# Design review: a minibinder for a PrcB C-terminal domain-containing protein

The target was a PrcB C-terminal domain-containing protein from Flavobacteriaceae.

Target sequence: MKNFIYICLAVFFFSCNSAKTTQHMAPKVISEGNLYGSGSEGLRQQNTIITNETEWKEFMLKLNSANETIKKDQASKIDFDEQNVIAIIDQQRTTGGHKIEIGQTYTQNGTVYFTIKKSHPEGMATMVMTQPYYLATIPKTKQEIKFKEAE

Starting binder sequence: MKLKRYEKVERDKKGKLYRYILNVLYDDKDNAYLFMTVFDENGKFLPLPHDYLQLGREQADRYVEVFLQ

Predicted starting complex, target first:
């Protein structure tokens, strides 16, 4: 009786894994860095999914409006029949040393979660207007996608 | 010339606190000179690389706005 209960509990714990890292939905980075236009690009803080070439072209015009943030070769290889773009734009910053990226990707209850990871300078940093960004492809999915702040 | 001072506290990735003090010196010719001093959570002054920004007043106001957001 006692040994049978422990075996059942072990099987339940092994079988009851909750959230798992979803490797097939992991983003493939197109570009990440900072915008240096002091806000002239007109991109507010946002976490978005770009699903078609028209939206992507409009986004790219803004992203490159002050400086060549991303080269045409980096931007031109997206197949929107099979892919979407995650575009993560941070708030404006007054120093260098800030970074924004996708950390963990996992699926829970049929929803795909992307965690937003932010890094900040440790004390001293160059005084410059910056706006961190992260661009990556993901496979198209019918699953709901949500963004979540990492701790 | 007129000096204005702004401050904020931010945490780094490891939870350590830093106090940032932004000093803005306005001259009579529509220029602003911006420089920052930083203190750690123990009040220790962290020396800057002795750099400053020279901006027009509109750009300086924007910089301050972003600093305080």
């Amino acid at each position: 009786m006692k040994n049978f209960i422990y075996i059942c509990l072990a099987v339940f714990f092994f079988s009851c894994n909750s959230a798992k890292t979803t490797q097939h939905m992991a983003p493939k980075v197109i570009s990440e860095g900072n915008l240096y236009g002091s806000g002239s690009e007109g991109l507010r803080q946002q976490n978005t999914i770009i699903t078609n070439e028209t939206e992507w072209k409009e986004f790219m015009l803004k992203l490159n409006s002050a400086n060549e943030t991303i080269k045409k070769d980096q931007a031109s290889k997206i197949d929107f029949d099979e892919q979407n773009v995650i575009a993560i734009i941070d708030q404006q910053r007054t120093t260098g040393g800030h970074k924004i990226e996708i950390g963990q990707t996992y699926t829970q209850n049929g929803t795909v979660y992307f965690t937003i990871k932010k890094s900040h300078p440790e004390g001293m940093a160059t005084m410059v207007m910056t706006q961190p960004y992260y661009l990556a492809t993901i496979p198209k999915t019918k699953q709901e996608i949500k963004f979540k702040e990492a701790e | 010339m007129k000096l204005k001072r702004y401050e904020k506290v931010e945490r780094d990735k490891k939870g350590k606190l830093y106090r940032y003090i932004l000093n803005v010196l306005y001259d009579d010719k529509d220029n602003a000179y911006l420089f920052m001093t930083v203190f750690d959570e123990n009040g220790k002054f962290l020396p800057l690389p002795h750099d400053y920004l020279q901006l027009g007043r509109e750009q300086a106001d924007r910089y301050v706005e972003v600093f305080l957001q």

All structures and binding effects described here were computed, and none were measured.

## 1. L53F

Binder L53, on strand 4, lay against target M127 and was changed to phenylalanine. On this prediction, L53F would make binding much weaker, so the starting design remained the current lead. The variant could not be placed reliably on the target. A rigid, larger ring probably did not fit where leucine met the methionine.

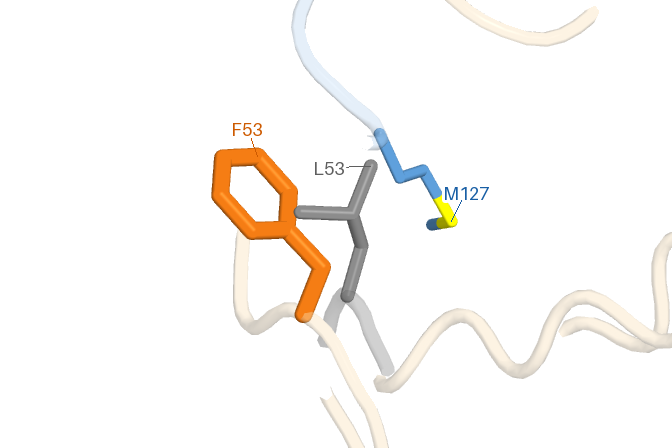
L53F beside target M127, with the old side chain in gray, the new one in orange and the target in blue. Only one of the repeated predictions is pictured each time, with dashes for its possible hydrogen bonds; the description keeps to bonds found in a majority of the models.

## 2. M36T

Threonine replaced binder M36, a strand 3 residue that also touched target M127. The variant's predicted hold on the target was weaker, and M36 was kept. No dependable bound structure emerged. Short, polar threonine likely lacked the reach and nonpolar surface of methionine.

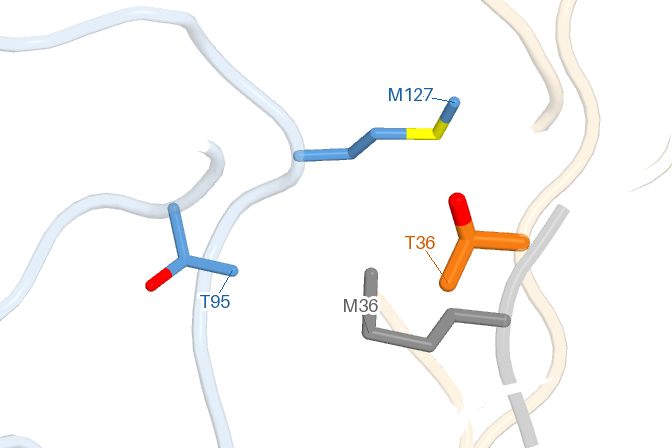
M36T with target T95 and M127.

## 3. L48Q

Binder L48, in a loop, only grazed target M124 and was changed to glutamine. With L48Q, the binder was expected to bind more strongly, and this variant became the current lead. Q48 hydrogen-bonded to the backbone of target G123 and A125, while binder H50 gained a hydrogen bond to the A125 backbone and contact with target M127. An amide probably suited this accessible backbone because it could pair with polar groups that leucine could not.

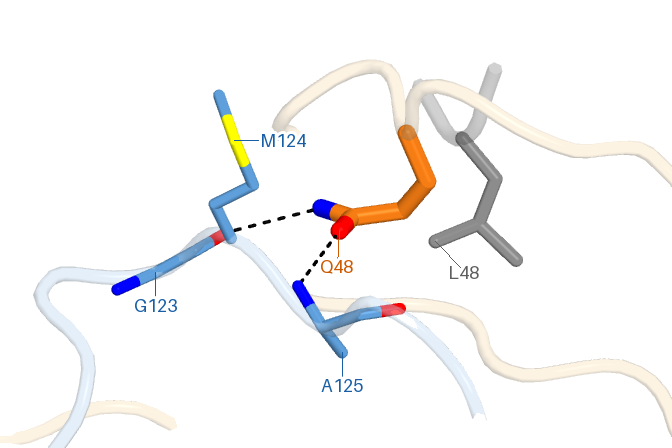
L48Q with target G123, M124 and A125.

## 4. Y63Q

Binder Y63, on the helix, hydrogen-bonded to the backbone of target T94 and rested against T94, M127 and M129. Its substitution by glutamine was predicted to be highly detrimental and was dropped. The bound arrangement became uncertain. Glutamine could still offer a hydrogen bond, but presumably lacked the ring's reach and broad packing face.

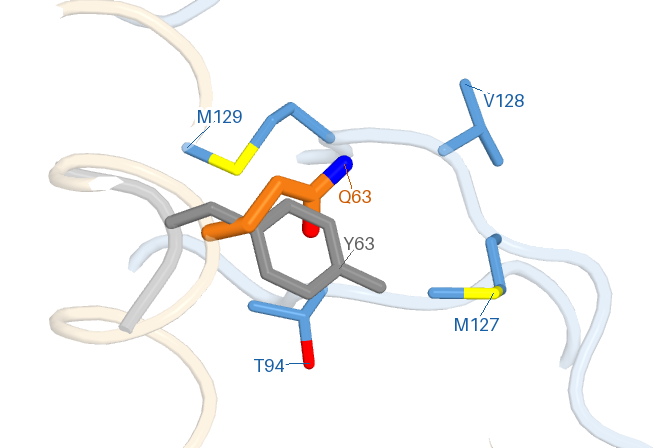
Y63Q, overlaid on the earlier design's pose, with target T94, M127, V128 and M129.

## 5. V38G

Glycine replaced binder V38, which touched target G123 from strand 3. As modelled, V38G made binding about the same, and the current lead stood. G38 only skimmed target M124. Binder Y20 and M36 gained contact with M124, and binder L46 with G123, while binder Q48 lost its hydrogen bonds and binder Y18 its packing against target E122. These gains and losses may have cancelled.

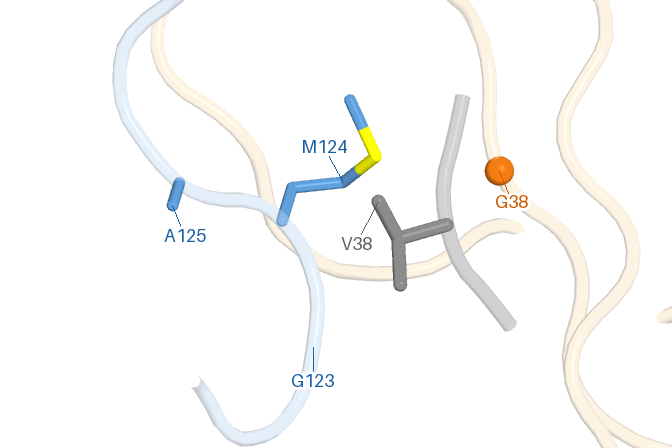
V38G with target G123, M124 and A125.

## 6. Q69H

The binder's C-terminal Q69, hydrogen-bonded to the backbone of target Q92, was changed to histidine. In this variant the computed hold was weaker, so Q69 stayed. There was no trustworthy complex to inspect, but the stiffer ring may have been unable to reproduce glutamine's hydrogen-bond geometry.

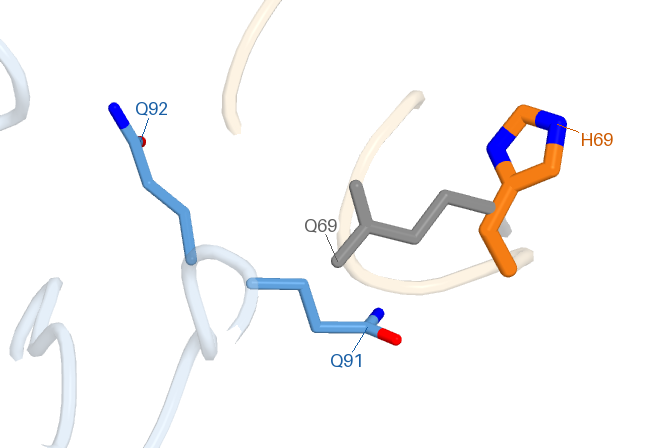
Q69H with target Q91 and Q92.

## 7. K8R

Binder K8, on strand 1, brushed target T94 and was changed to arginine. With K8R, the binder was expected to bind about as strongly, and the substitution was not adopted. R8 sat near the like charge of target R93, and binder H50 lost its contacts with target A125 and M127. Neither change carried an evident net cost.

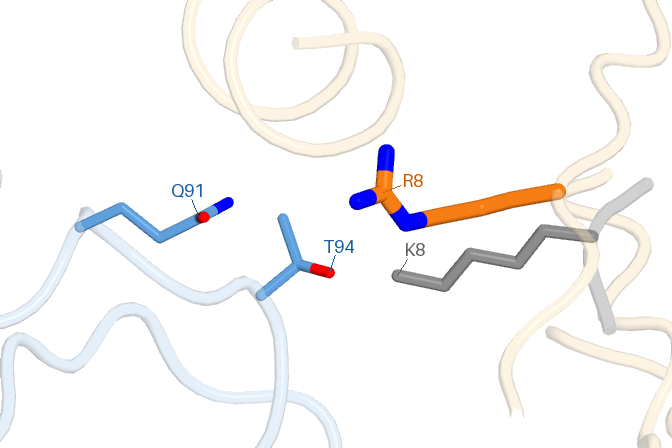
K8R with target Q91 and T94.

## 8. K8S

The same binder lysine, in marginal contact with target T94, was shortened to serine. The prediction rated K8S inconsequential, leaving the current lead in place. S8 made no lasting target contact. Together with K8R, this suggested that neither length nor positive charge mattered much here.

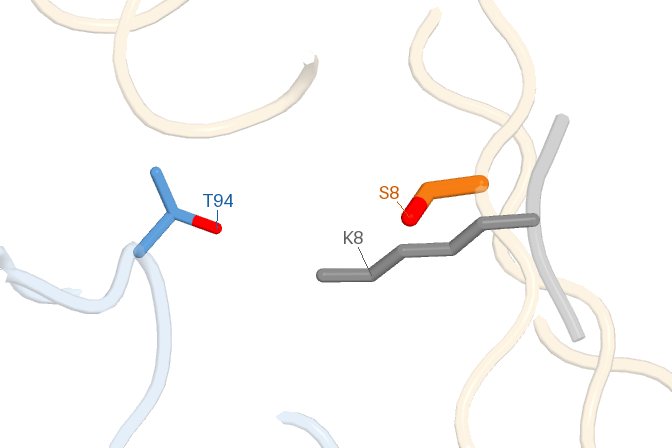
K8S with target T94.

## 9. F67L

Leucine replaced binder F67, a helix residue that scarcely reached target T94. On this prediction, F67L would make binding much weaker, and F67 was retained. The variant had no well-defined placement, and so faint a contact did not explain the loss. The ring may have supported the helix within the binder's own fold.

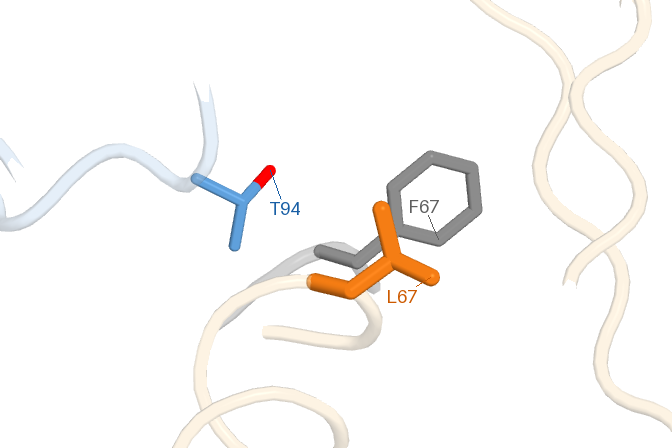
F67L with target T94.

## 10. V66A

Binder V66, on the helix, nestled against target Q92, R93, T94 and M129 and was trimmed to alanine. The variant's modelled grip was weaker, and it was set aside. Its position on the target was uncertain, but a lone methyl group probably filled too little of the space valine had occupied.

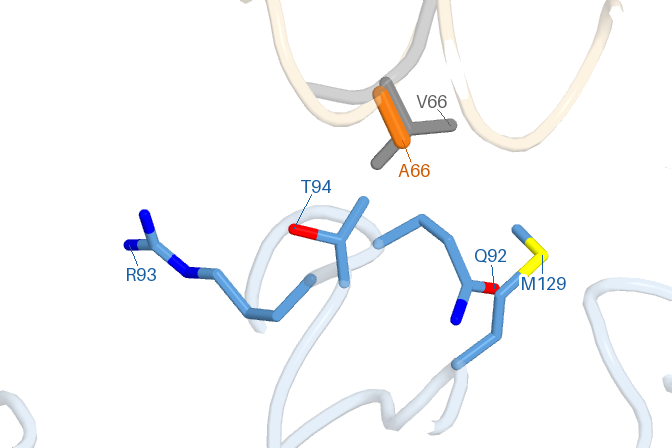
V66A with target Q92, R93, T94 and M129.

## 11. D51S

Binder D51, a loop residue without consistent target contact, was changed to serine. So edited, the binder was predicted to bind more strongly, and D51S joined L48Q in the current lead. S51 did not engage the target either, and binder H50 lost its hydrogen bond to target A125, so the contacts left the gain unexplained. Altered loop preferences or the removal of a negative charge may have contributed.

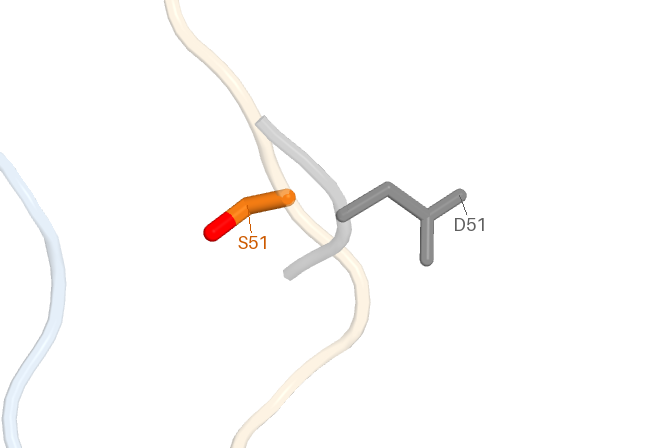
D51S, with no target residue near enough to draw.

## 12. L55G

Binder L55, on strand 4, had no persistent target contact and was reduced to glycine. The computed effect was negligible, and L55 stayed. G55 also made no stable contact, although binder Q48 gained packing against target A125, and binder H50 met target T126 and formed a main-chain hydrogen bond with target M127. Any benefit may have been offset by a more flexible strand.

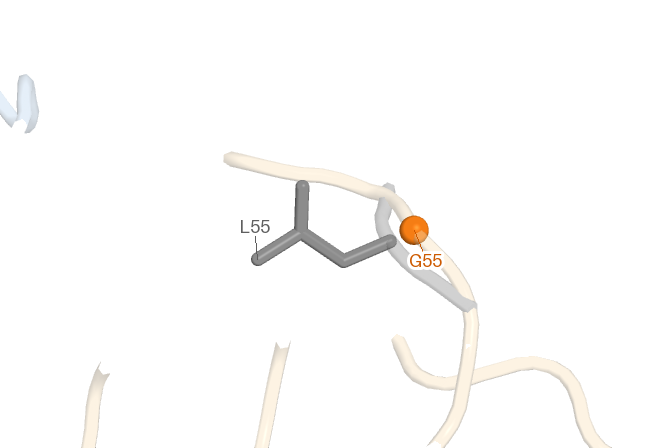
L55G, with no target residue within drawing range.

## 13. Q59F

Phenylalanine replaced binder Q59, a helix residue with no regular target partner. As predicted here, Q59F made binding weaker, and it was discarded. F59 found no partner either, so contacts did not account for the result. A bulky nonpolar group may have been poorly accommodated within the binder.

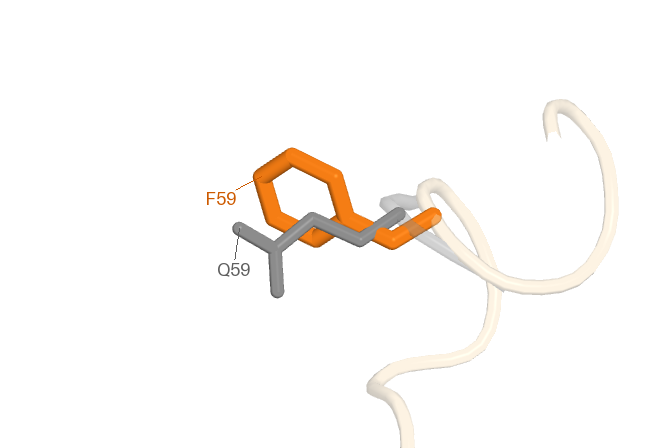
Q59F, with no target residue close enough to show.

## 14. D12S

Binder D12, on strand 1, lay against the similarly charged target E122 and was changed to serine. In the D12S variant, the predicted hold was much stronger, and it became the current lead, retaining L48Q and D51S. S12 kept the packing and hydrogen-bonded to E122. Binder E10 gained contact with target H120, while binder K13 touched target S119 and paired its backbone with that of H120. Trading charge repulsion for a hydrogen bond probably let this whole segment settle against the target.

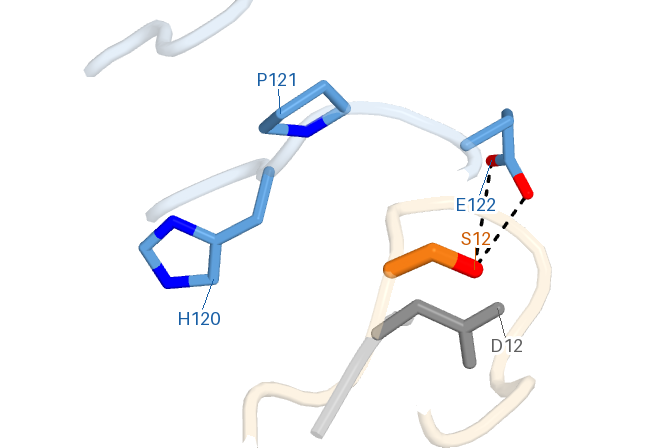
D12S with target H120, P121 and E122.

## 15. P49I

Isoleucine replaced binder P49, a loop residue resting on target M124. With P49I, the binder was expected to bind about as strongly, and proline was kept. I49 only grazed target T126. Binder Q48 gained packing with M124, and target M127 gained a main-chain hydrogen bond with binder H50 and contact with binder S51. However, binder Y18 lost its hydrogen bond to target E122, and binder Y20 its packing against target G123. The interface apparently traded contacts of similar worth.

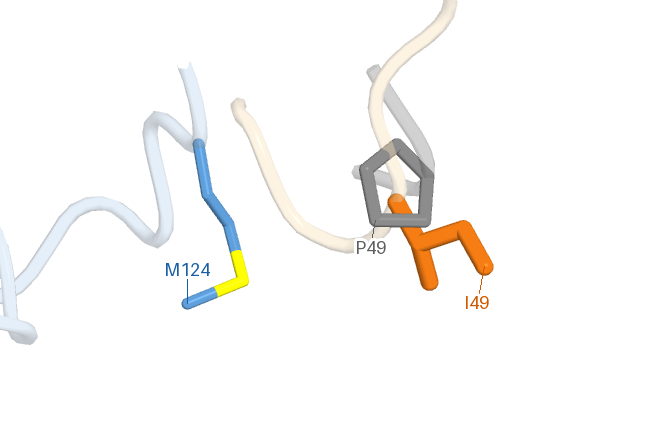
P49I with target M124.

## 16. V66E

Binder V66, seated against target Q92, R93, T94 and M129, was changed to glutamate. The computed verdict was highly detrimental, and the current lead was unchanged. No reliable binding mode was found. Despite the nearby positive R93, burying a carboxylate was probably costly. Like V66A, this pointed to a need for well-fitted nonpolar bulk.

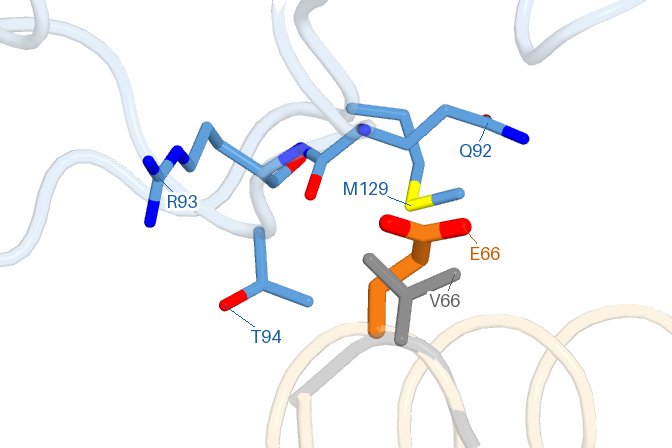
V66E, overlaid on the earlier design's pose, with target Q92, R93, T94 and M129.

## The resulting design and what the target favored

The best design carried D12S, L48Q and D51S and was predicted to bind much more strongly than the starting binder, with a confidently modelled interface.

Final binder sequence: MKLKRYEKVERSKKGKLYRYILNVLYDDKDNAYLFMTVFDENGKFLPQPHSYLQLGREQADRYVEVFLQ

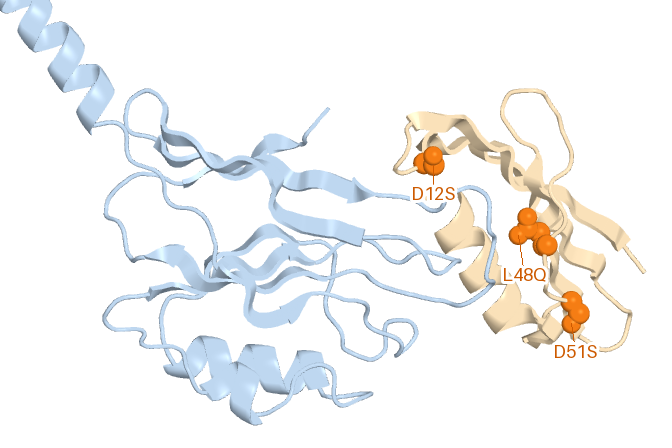
The final complex, with the target in pale blue, the binder in pale orange and the side chains changed from the start as orange spheres.

Around target T94, M127 and M129, the predictions favored closely fitted nonpolar side chains: on the binder, a long methionine at 36, leucine at 53, tyrosine at 63 and valine at 66. They also favored keeping binder F67, despite its slight contact, and Q69, which reached the backbone of target Q92.

Along the target loop from H120 to A125, they favored neutral hydrogen-bonding partners, with binder S12 facing E122 and binder Q48 facing the backbone. Binder K13, K14, Y18 and Y20 also hydrogen-bonded to this loop but were never varied. Serine was preferred to aspartate at binder position 51 for unclear reasons, while positions 8, 38, 49 and 55 tolerated the substitutions tried.

On the binder, the predictions argued against acidic residues at 12 or 66, smaller side chains at 36, 63, 66 or 67, phenylalanine at 53 or 59, and histidine at 69.